# Fitting an antibody to a HicA family toxin

How can a binder cover exposed hydrophobic side chains while accommodating the polar and charged groups around them? That was the problem at this site on a type II toxin-antitoxin system HicA family toxin from Myxococcota. All structures here were modeled, and the effects on binding were estimated from them without experimental testing.

Target sequence: MTKKAKLLASIRNNPKDVRFDELVTVLEAVGFVRVRQSGSHAIYQHANHPLELVNLQATKDGKAKPYQVSQVIAVLDRCKLEL

Starting antibody Fv: VH: EVQLVQSGGDLVQPGGSLRLSCAVSGFTFSNNAMTWVRQAPGRGLEWVSLITTGGTTYYADSVKGRFTISRDNSKNTLYLQMNSLRVEDTAVYYCARNEPIGNRVIGFAYWGQGTLVTVSS VL: DIQMTQSPSALSASVGDRVTITCQASQDISSSVNWYQQKPGKAPKLLIYDASNLYTGVPSRFSGGGSGTDFTFTISSLQPEDIATYYCHQEFSVPFTFGQGTKVELK

Modelled complex:
Amino acid sequence: MTKKAKLLASIRNNPKDVRFDELVTVLEAVGFVRVRQSGSHAIYQHANHPLELVNLQATKDGKAKPYQVSQVIAVLDRCKLEL
Amino acid sequence: EVQLVQSGGDLVQPGGSLRLSCAVSGFTFSNNAMTWVRQAPGRGLEWVSLITTGGTTYYADSVKGRFTISRDNSKNTLYLQMNSLRVEDTAVYYCARNEPIGNRVIGFAYWGQGTLVTVSS
Amino acid sequence: DIQMTQSPSALSASVGDRVTITCQASQDISSSVNWYQQKPGKAPKLLIYDASNLYTGVPSRFSGGGSGTDFTFTISSLQPEDIATYYCHQEFSVPFTFGQGTKVELK
């Protein structure tokens, strides 16, 4: 199991205690690319799944918002994206 | 009231060009991805092209390199520029609005009325 | 590209019959299937989205199910106004492909 696959597994196991940069690392590792940035909001798109909307907002404390973690996990599952 | 009103269908010769328009109203156009779907006479539905809110475009292999989807958000209008037309491009062309549900985009609840393109010598 | 194989291509049924149409994807597409009804000369009408969700205003006799590769669409009690062609459509990945259609006729 790769380092990034272990990170994703950790995120799935404890979605309320996830750093924002960890969430972005996993999202990019499965093929999402940031296509727009407006302030603290970043929009990510995957070339093969263009109808999946991923909007992440950075926080002051560096932690990912739990609802955004859940949304990313749901997108990965729906798109059948693994590491 | 959401409306998609199509225009630009015509009879053209093979190798010709045509631009289809889809004028929209009743919603904030810039917030929706848009799709073209076609249907040859007596045949099934065929996905043709998608343009996202960010302007990224996708095409069916059968039209890639010949068709260009575009949008003008200031005019609330979706376009399909069709070049190098072939007899097999003969179809009713529909524009459709991709439906946002939560953080996803799902299906087409709103369609244009369809416009016929006939490619014949 | 994802192929959507729809069965049957045509069927005849009587008013009140249960009608089932299937759609098989060439790969796992999760639940990313929509179902449309189309009557001659009209644009398609969305009935079911995301495999099993009934679109607003659609009669409850219509239903959908399945996940992965095998999907079903059911009319629990066929009505005369349900005579139409039905299409499945995948929105998992581009290009977004339709099944070939199922024509439903009265017996």
């Amino acid at each position: 199991m790769t380092k990034k696959a272990k990170l994703l597994a950790s995120i799935r196991n404890n979605p309320k205690d996830v750093r924002f940069d960890e969430l972005v690392t996993v999202l990019e590792a499965v093929g999402f690319v940031r296509v727009r940035q407006s302030g603290s909001h970043a929009i990510y798109q995957h070339a093969n799944h263009p109808l999946e909307l991923v909007n992440l907002q950075a926080t002051k404390d560096g932690k990912a918002k739990p609802y955004q973690v859940s949304q990313v996990i749901a997108v990965l599952d729906r798109c059948k994206l693994e590491l | 009231e959401v409306q998609l009103v199509q225009s630009g269908g015509d009879l053209v010769q093979p190798g010709g060009s045509l631009r289809l328009s889809c004028a929209v109203s009743g919603f904030t156009f810039s917030n929706n991805a848009m799709t073209w779907v076609r249907q040859a006479p007596g045949r099934g539905l065929e996905w043709v092209s998608l343009i996202t809110t960010g302007g990224t475009t996708y095409y069916a292999d059968s039209v890639k390199g010949r068709f260009t989807i575009s949008r003008d958000n200031s005019k609330n209008t979706l376009y399909l520029q069709m070049n190098s037309l072939r007899v097999e491009d003969t179809a009713v062309y529909y524009c459709a609005r991709n439906e946002p549900i939560g953080n996803r985009v799902i299906g087409f609840a709103y369609w244009g009325q369809g416009t016929l393109v006939t490619v014949s010598s | 590209d994802i192929q959507m194989t729809q069965s049957p291509s045509a069927l005849s049924a009587s008013v009140g019959d249960r009608v089932t149409i299937t759609c098989q994807a060439s790969q796992d597409i999760s639940s990313s299937v929509n179902w449309y009804q189309q009557k001659p000369g009209k644009a398609p009408k969305l009935l079911i989205y995301d495999a099993s969700n009934l679109y607003t205003g659609v009669p409850s006799r219509f239903s959908g199910g399945g996940s992965g590769t095998d999907f079903t669409f059911t009319i629990s009690s066929l009505q005369p106004e349900d005579i139409a062609t039905y299409y499945c459509h995948q929105e998992f990945s581009v290009p977004f492909t339709f099944g070939q259609g199922t024509k439903v006729e009265l017996k």

Numbering runs sequentially along each chain, not by an antibody scheme. The site centered on a target loop bearing Asn48, His49, Pro50, Leu51 and Leu53. Nearby strands supplied Val35, Arg36 and Gln45, while a helix and its adjoining loop supplied Arg78, Cys79 and Lys80.

In the starting model, heavy-chain Leu50, Tyr58 and Val105 and light-chain Glu91, Val94 and Phe96 surrounded target Pro50 and Leu51. Light-chain Phe92 lay against target His49, Cys79 and Lys80, and light-chain Asp28 formed a salt bridge with that lysine. This design was the first running best.

## Trial 1: heavy-chain N98S/N103G

Introducing heavy-chain N98S/N103G left predicted affinity about unchanged. Both CDR-H3 asparagines had only grazed the target, the first at Leu51 and the second at Leu53 and Gln71. Serine made no steady contact and glycine still brushed Leu53, suggesting that neither amide contributed much. The starting design was kept.

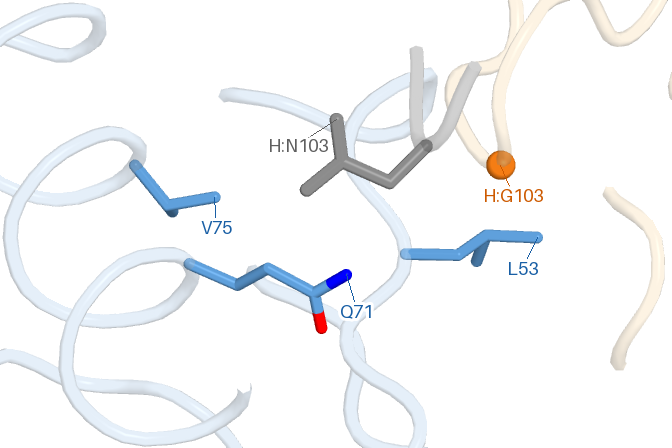
Heavy-chain N103G, with the old side chain in gray, the new residue in orange, and target Leu53, Gln71 and Val75 in blue. Only one of the repeated predictions is pictured each time, with dashes for its possible hydrogen bonds; the description keeps to bonds found in a majority of the models.

## Trial 2: light-chain D50L/F96I

When it came to light-chain D50L/F96I, predicted binding got worse. Position 50 in CDR-L2 had no steady target contact before or after. In CDR-L3, however, isoleucine lost the phenylalanine's packing against target Pro50 and Leu51, probably because it lacked the ring's reach.

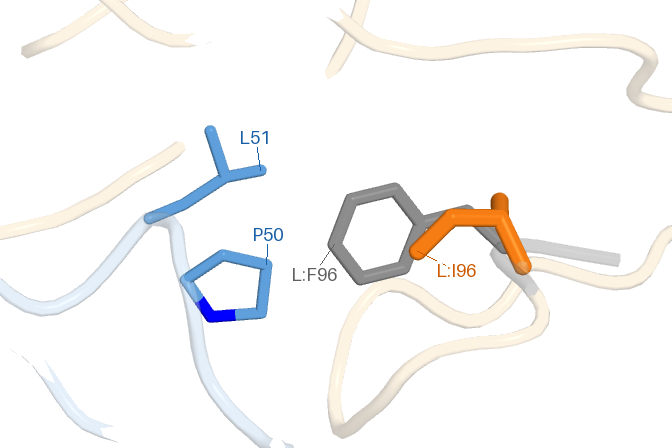
Light-chain F96I beside target Pro50 and Leu51.

## Trial 3: light-chain S30Y/F92N

The outcome of light-chain S30Y/F92N was a large predicted destabilization of the complex. The CDR-L1 tyrosine gained contact with target Asp77. The asparagine kept a backbone hydrogen bond to target His49 but lost the ring's packing against His49, Cys79 and Lys80, and light-chain Val94 released target Asn48. These losses plausibly outweighed the gain.

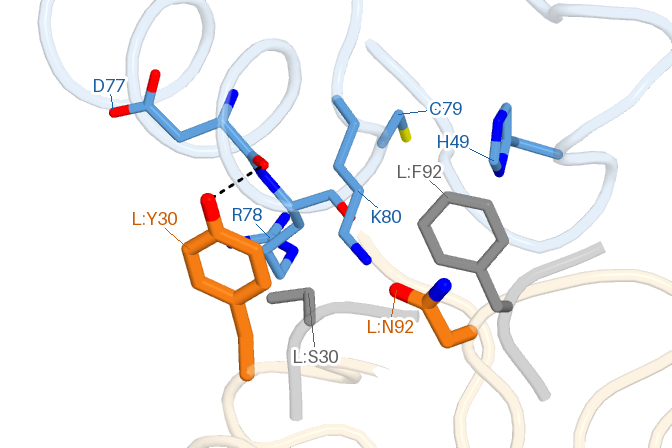
Light-chain S30Y/F92N with target His49, Asp77, Arg78, Cys79 and Lys80.

## Trial 4: heavy-chain F108L / light-chain E91I

Introducing heavy-chain F108L and light-chain E91I increased predicted affinity. Isoleucine lay against target Leu51, as glutamate had, but offered hydrocarbon in place of a carboxylate that is costly to shield from water. Light-chain Ser30 also gained a hydrogen bond to the backbone of target Arg78. Neither residue at heavy-chain 108 held a steady contact, making isoleucine the likelier, though unproven, cause. Both changes entered the running best.

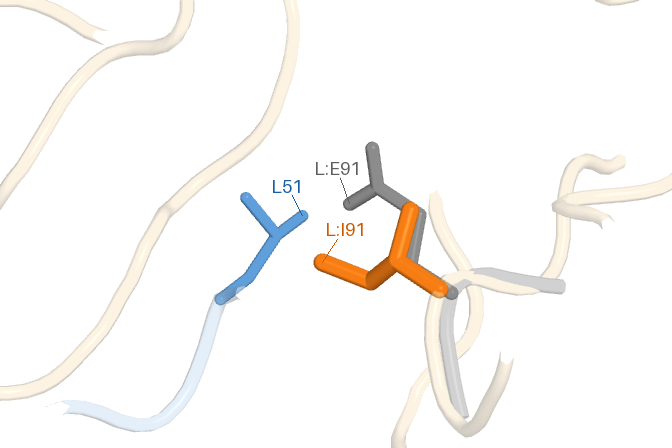
Light-chain E91I beside target Leu51.

## Trial 5: heavy-chain V105K / light-chain S30D

With heavy-chain V105K and light-chain S30D, modeled binding got worse. The lysine traded packing against target Leu51 for a salt bridge to Glu52. The aspartate paired with target Lys80 but lost serine's hydrogen bond to Arg78. Exposed salt bridges often barely repay their desolvation, which may explain the net loss.

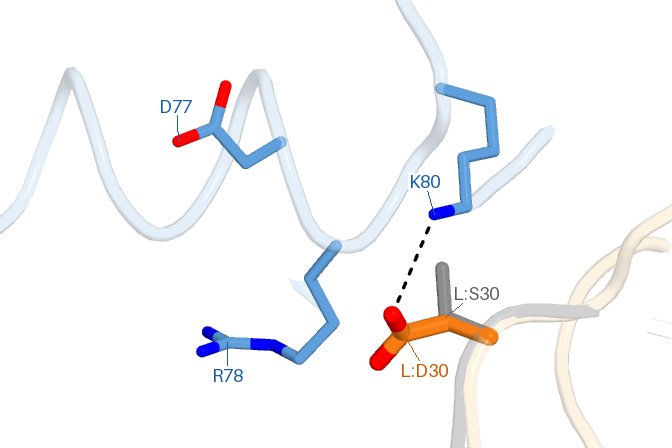
Light-chain S30D near target Asp77, Arg78 and Lys80.

## Trial 6: heavy-chain R104D / light-chain S30Y/F92Y

Heavy-chain R104D with light-chain S30Y/F92Y greatly destabilized the predicted complex. Heavy-chain Arg104 had rested against target Arg78 despite their like charges, so an acid might have seemed a natural partner. Yet the variant could not be reliably placed on the target, leaving no contacts to explain the result.

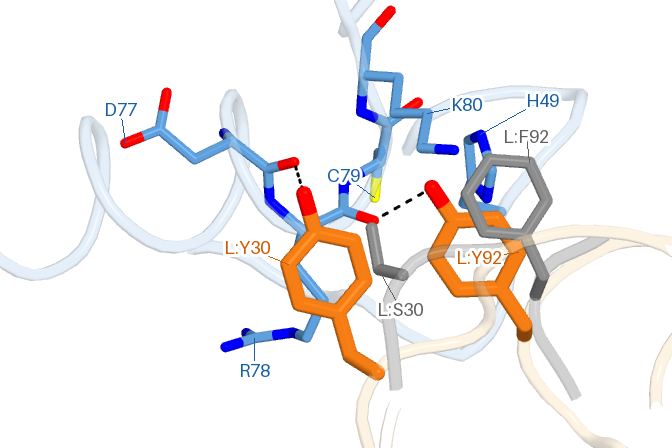
Light-chain S30Y/F92Y with target His49, Asp77, Arg78, Cys79 and Lys80.

## Trial 7: heavy-chain Y58L/R104L

Introducing heavy-chain Y58L/R104L sharply decreased predicted affinity. The CDR-H2 tyrosine had covered target Ala47 and Pro50 and hydrogen-bonded to Gln45; leucine retained only Pro50. Replacing the arginine removed contact with target Arg78, and light-chain Ile91 lost target Leu51. A new bond from heavy-chain Thr56 to target Gln45 apparently could not offset the thinner packing.

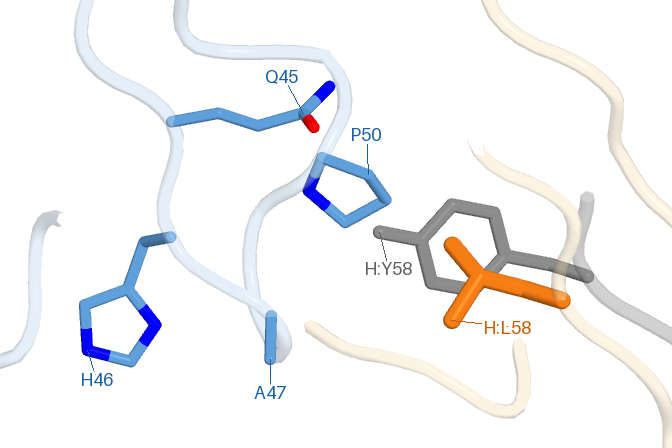
Heavy-chain Y58L near target Gln45, Ala47 and Pro50.

## Trial 8: heavy-chain V105F / light-chain F92R

As for heavy-chain V105F with light-chain F92R, computed binding got far worse. The contacts explained this poorly: phenylalanine reached target Leu51 and Leu53, while arginine kept its predecessor's partners and added a bond to the backbone of target Cys79. Light-chain Ser30 did lose its hydrogen bond, and placing a positive charge near target Lys80 may have been costly.

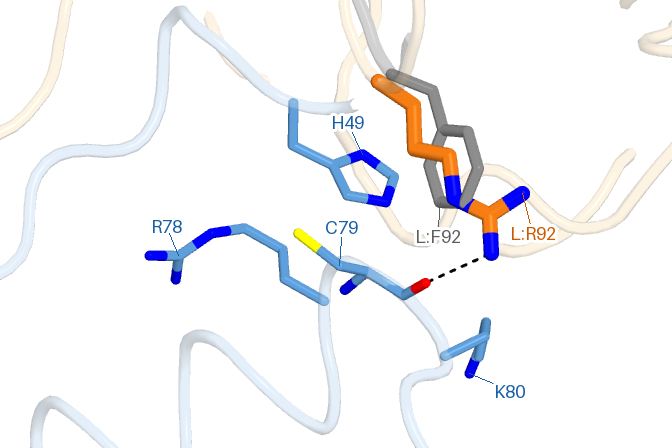
Light-chain F92R among target His49, Arg78, Cys79 and Lys80.

## Trial 9: heavy-chain N103L / light-chain S30F

The outcome of heavy-chain N103L with light-chain S30F was a far less stable predicted complex, with no dependable binding geometry. The asparagine had scarcely met the target, whereas the serine had hydrogen-bonded to the backbone of target Arg78. A ring there may have been too bulky, although the changes were not separated.

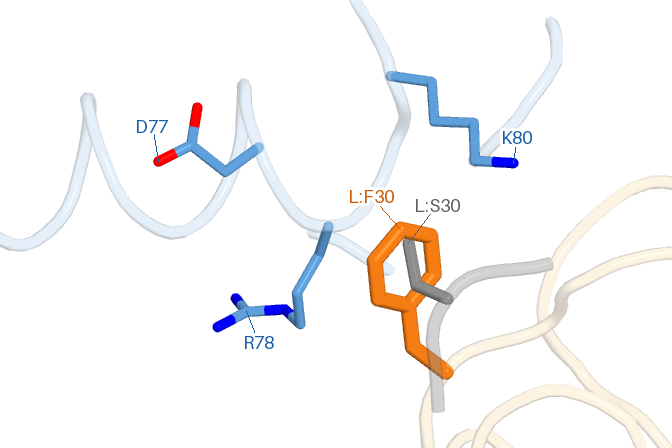
Light-chain S30F with target Asp77, Arg78 and Lys80.

## Trial 10: heavy-chain V105T / light-chain F92H/S93L

Introducing heavy-chain V105T and light-chain F92H/S93L decreased expected affinity. Threonine still met target Leu51, histidine kept the phenylalanine's partners, and leucine added packing against target Asn48 and His49. Light-chain Ser30 lost its hydrogen bond. Perhaps the more polar histidine ring made similar contacts less favorably.

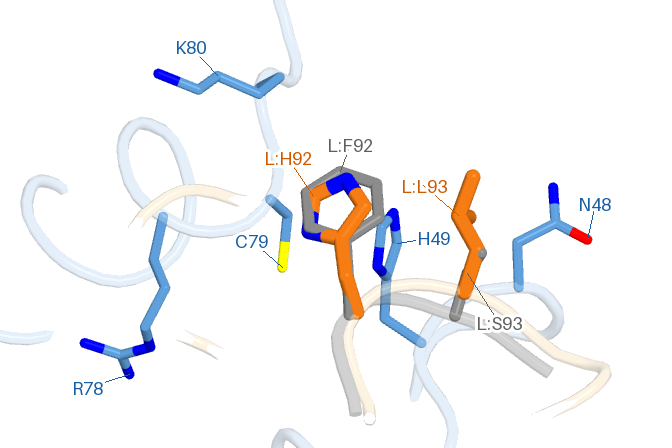
Light-chain F92H/S93L near target Asn48, His49, Cys79 and Lys80.

## Trial 11: heavy-chain G54S/N98S

When it came to heavy-chain G54S/N98S, predicted binding stayed about where it was. Unlike glycine, heavy-chain Ser54 in CDR-H2 touched target Val35 and hydrogen-bonded to Gln45, while heavy-chain position 98 still only grazed target Leu51. The new bond may merely have replaced one to water. Neither change was kept.

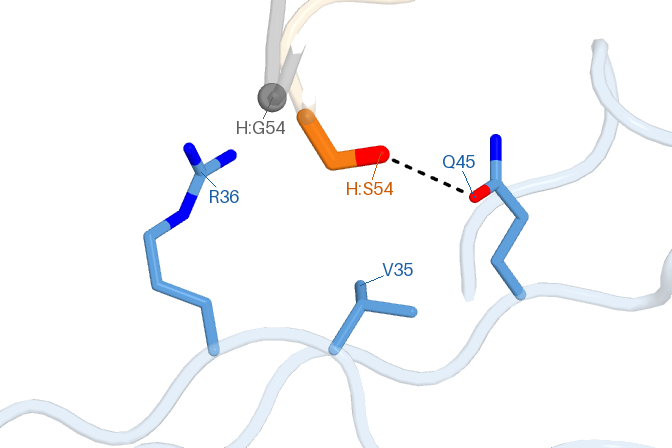
Heavy-chain G54S beside target Val35, Arg36 and Gln45.

## Trial 12: heavy-chain Y58L/N103H / light-chain F92D

Heavy-chain Y58L/N103H with light-chain F92D strongly destabilized the modeled complex. Leucine gave up the tyrosine's hold on target Gln45, Ala47 and Pro50, and aspartate kept none of the phenylalanine's contacts. The antibody shifted, forming new contacts that included a backbone hydrogen bond between the histidine and target Leu53. These apparently could not replace two aromatic surfaces.

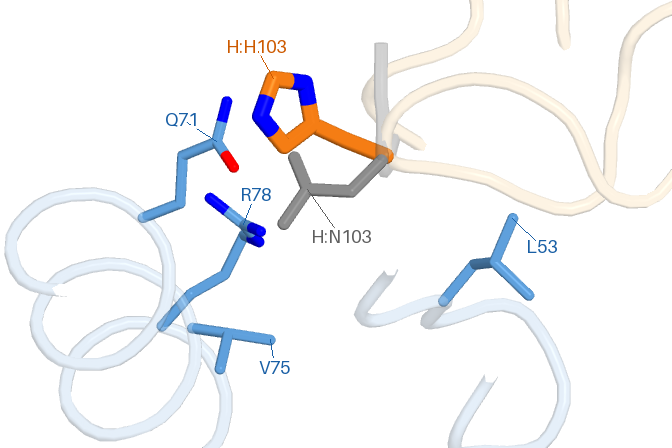
Heavy-chain N103H near target Leu53, Gln71, Val75 and Arg78.

## Trial 13: light-chain F92Y/S93T/V94E

Introducing light-chain F92Y/S93T/V94E greatly decreased predicted affinity. Tyrosine and threonine gained bonds to the target backbone at Cys79 and Asn48, respectively, but the ring no longer packed against target Lys80. Glutamate lost valine's backbone bond to target Asn48 and its packing against Asn48 and Pro50. A carboxylate probably suited the proline surface poorly.

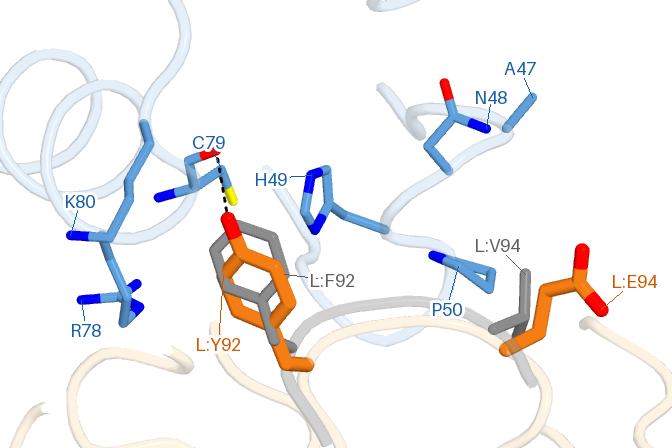
Light-chain F92Y/V94E with target Asn48, His49, Pro50, Cys79 and Lys80.

## Trial 14: heavy-chain G54T/Y58F

With heavy-chain G54T/Y58F, predicted binding got better. Phenylalanine preserved ring packing against target Ala47 and Pro50 while giving up the bond to Gln45. Heavy-chain Thr54 and Thr56 now bonded to that glutamine, the former also touching target Val35, and the heavy-chain Thr53 backbone bonded to target Arg36. This broader hold on the strands plausibly helped, and both changes joined the running best.

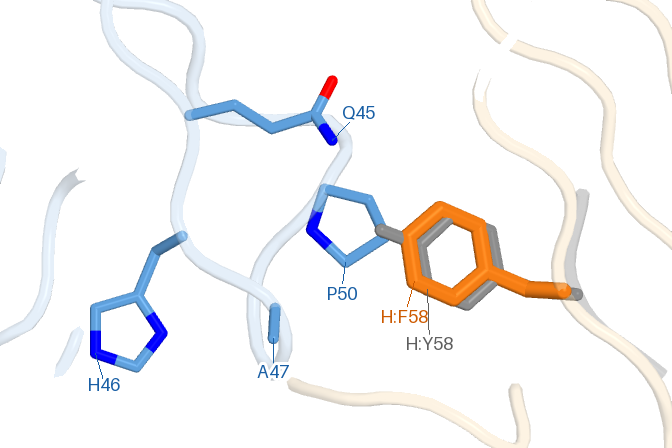
Heavy-chain Y58F beside target Gln45, Ala47 and Pro50.

## Trial 15: heavy-chain F29V/T52I/V105T

The outcome of heavy-chain F29V/T52I/V105T was a more stable predicted complex. Heavy-chain Ile52 packed against target Pro50, which threonine had only brushed, and heavy-chain Thr54 reached target Leu53, although heavy-chain Thr53 lost its bond to target Arg36. The CDR-H1 position stayed out of contact, and the new CDR-H3 threonine retained target Leu51. Fuller nonpolar coverage was a likely explanation. All three changes were carried forward.

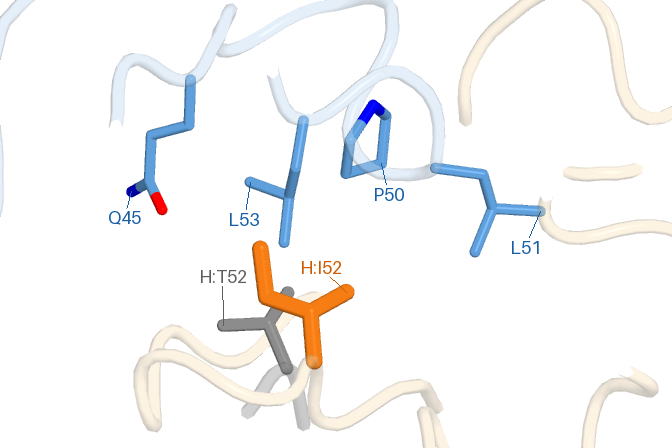
Heavy-chain T52I near target Gln45, Pro50, Leu51 and Leu53.

## Trial 16: heavy-chain F58Y/T105S

Introducing heavy-chain F58Y/T105S left computed affinity essentially unchanged. Tyrosine kept target Pro50 but lost Ala47, while serine still packed against target Leu51 and added a backbone hydrogen bond to it. Heavy-chain Arg104 gained a salt bridge to target Glu52. These conservative changes seemed tolerated together, but the running best stood.

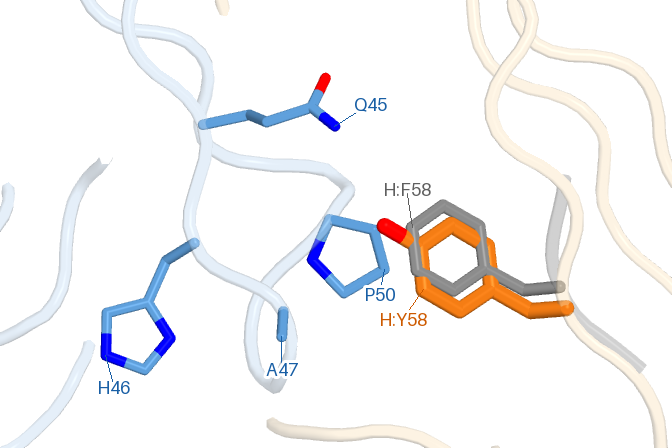
Heavy-chain F58Y beside target Gln45, Ala47 and Pro50.

## Trial 17: heavy-chain T56I / light-chain F92Y

When it came to heavy-chain T56I with light-chain F92Y, predicted binding got worse. Isoleucine touched target Val35 but lacked the hydroxyl that had bonded to Gln45, and heavy-chain Thr54 lost target Val35, Gln45 and Leu53. Tyrosine kept the phenylalanine's contacts and added a bond to the backbone of target Cys79, so disruption of CDR-H2 was the more evident explanation.

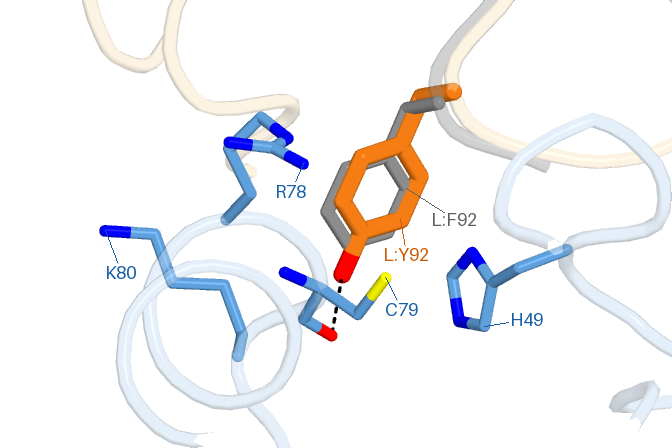
Light-chain F92Y among target His49, Arg78, Cys79 and Lys80.

## What the predictions favored

The best design came from trial 15 and carried heavy-chain F29V/T52I/G54T/Y58F/V105T/F108L with light-chain E91I. Its predicted binding was far better than the starting design's, and its interface was modeled with confidence.

Final sequence: VH: EVQLVQSGGDLVQPGGSLRLSCAVSGFTVSNNAMTWVRQAPGRGLEWVSLIITTGTTFYADSVKGRFTISRDNSKNTLYLQMNSLRVEDTAVYYCARNEPIGNRTIGLAYWGQGTLVTVSS VL: DIQMTQSPSALSASVGDRVTITCQASQDISSSVNWYQQKPGKAPKLLIYDASNLYTGVPSRFSGGGSGTDFTFTISSLQPEDIATYYCHQIFSVPFTFGQGTKVELK

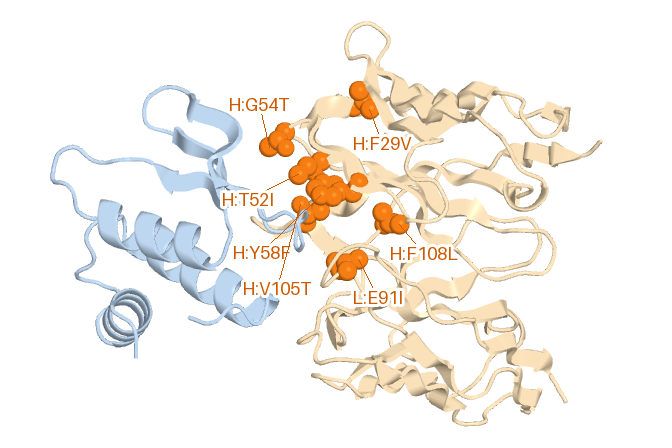
The final complex, with the target in pale blue, the binder in pale orange, and side chains differing from the start as orange spheres.

The predictions favored a largely nonpolar enclosure around target Pro50 and Leu51, built from heavy-chain Leu50, Ile52 and an aromatic ring at 58, together with light-chain Ile91, Val94 and Phe96. Small side chains suited heavy-chain 105. Toward the strands, heavy-chain Thr54 and Thr56 supplied hydrogen bonds to target Gln45.

Toward the helix, the favored arrangement was light-chain Phe92 against target His49, Cys79 and Lys80, light-chain Asp28 paired with that lysine, and a small light-chain Ser30 beside target Arg78. Every variant replacing light-chain Phe92 or Ser30, or heavy-chain Arg104, fared worse, though always with other changes present.

The predictions argued against removing the contacting aromatic rings, bringing charge against the hydrophobic loop, or enlarging light-chain position 30. Extra hydrogen bonds and salt bridges did not reliably compensate for lost packing.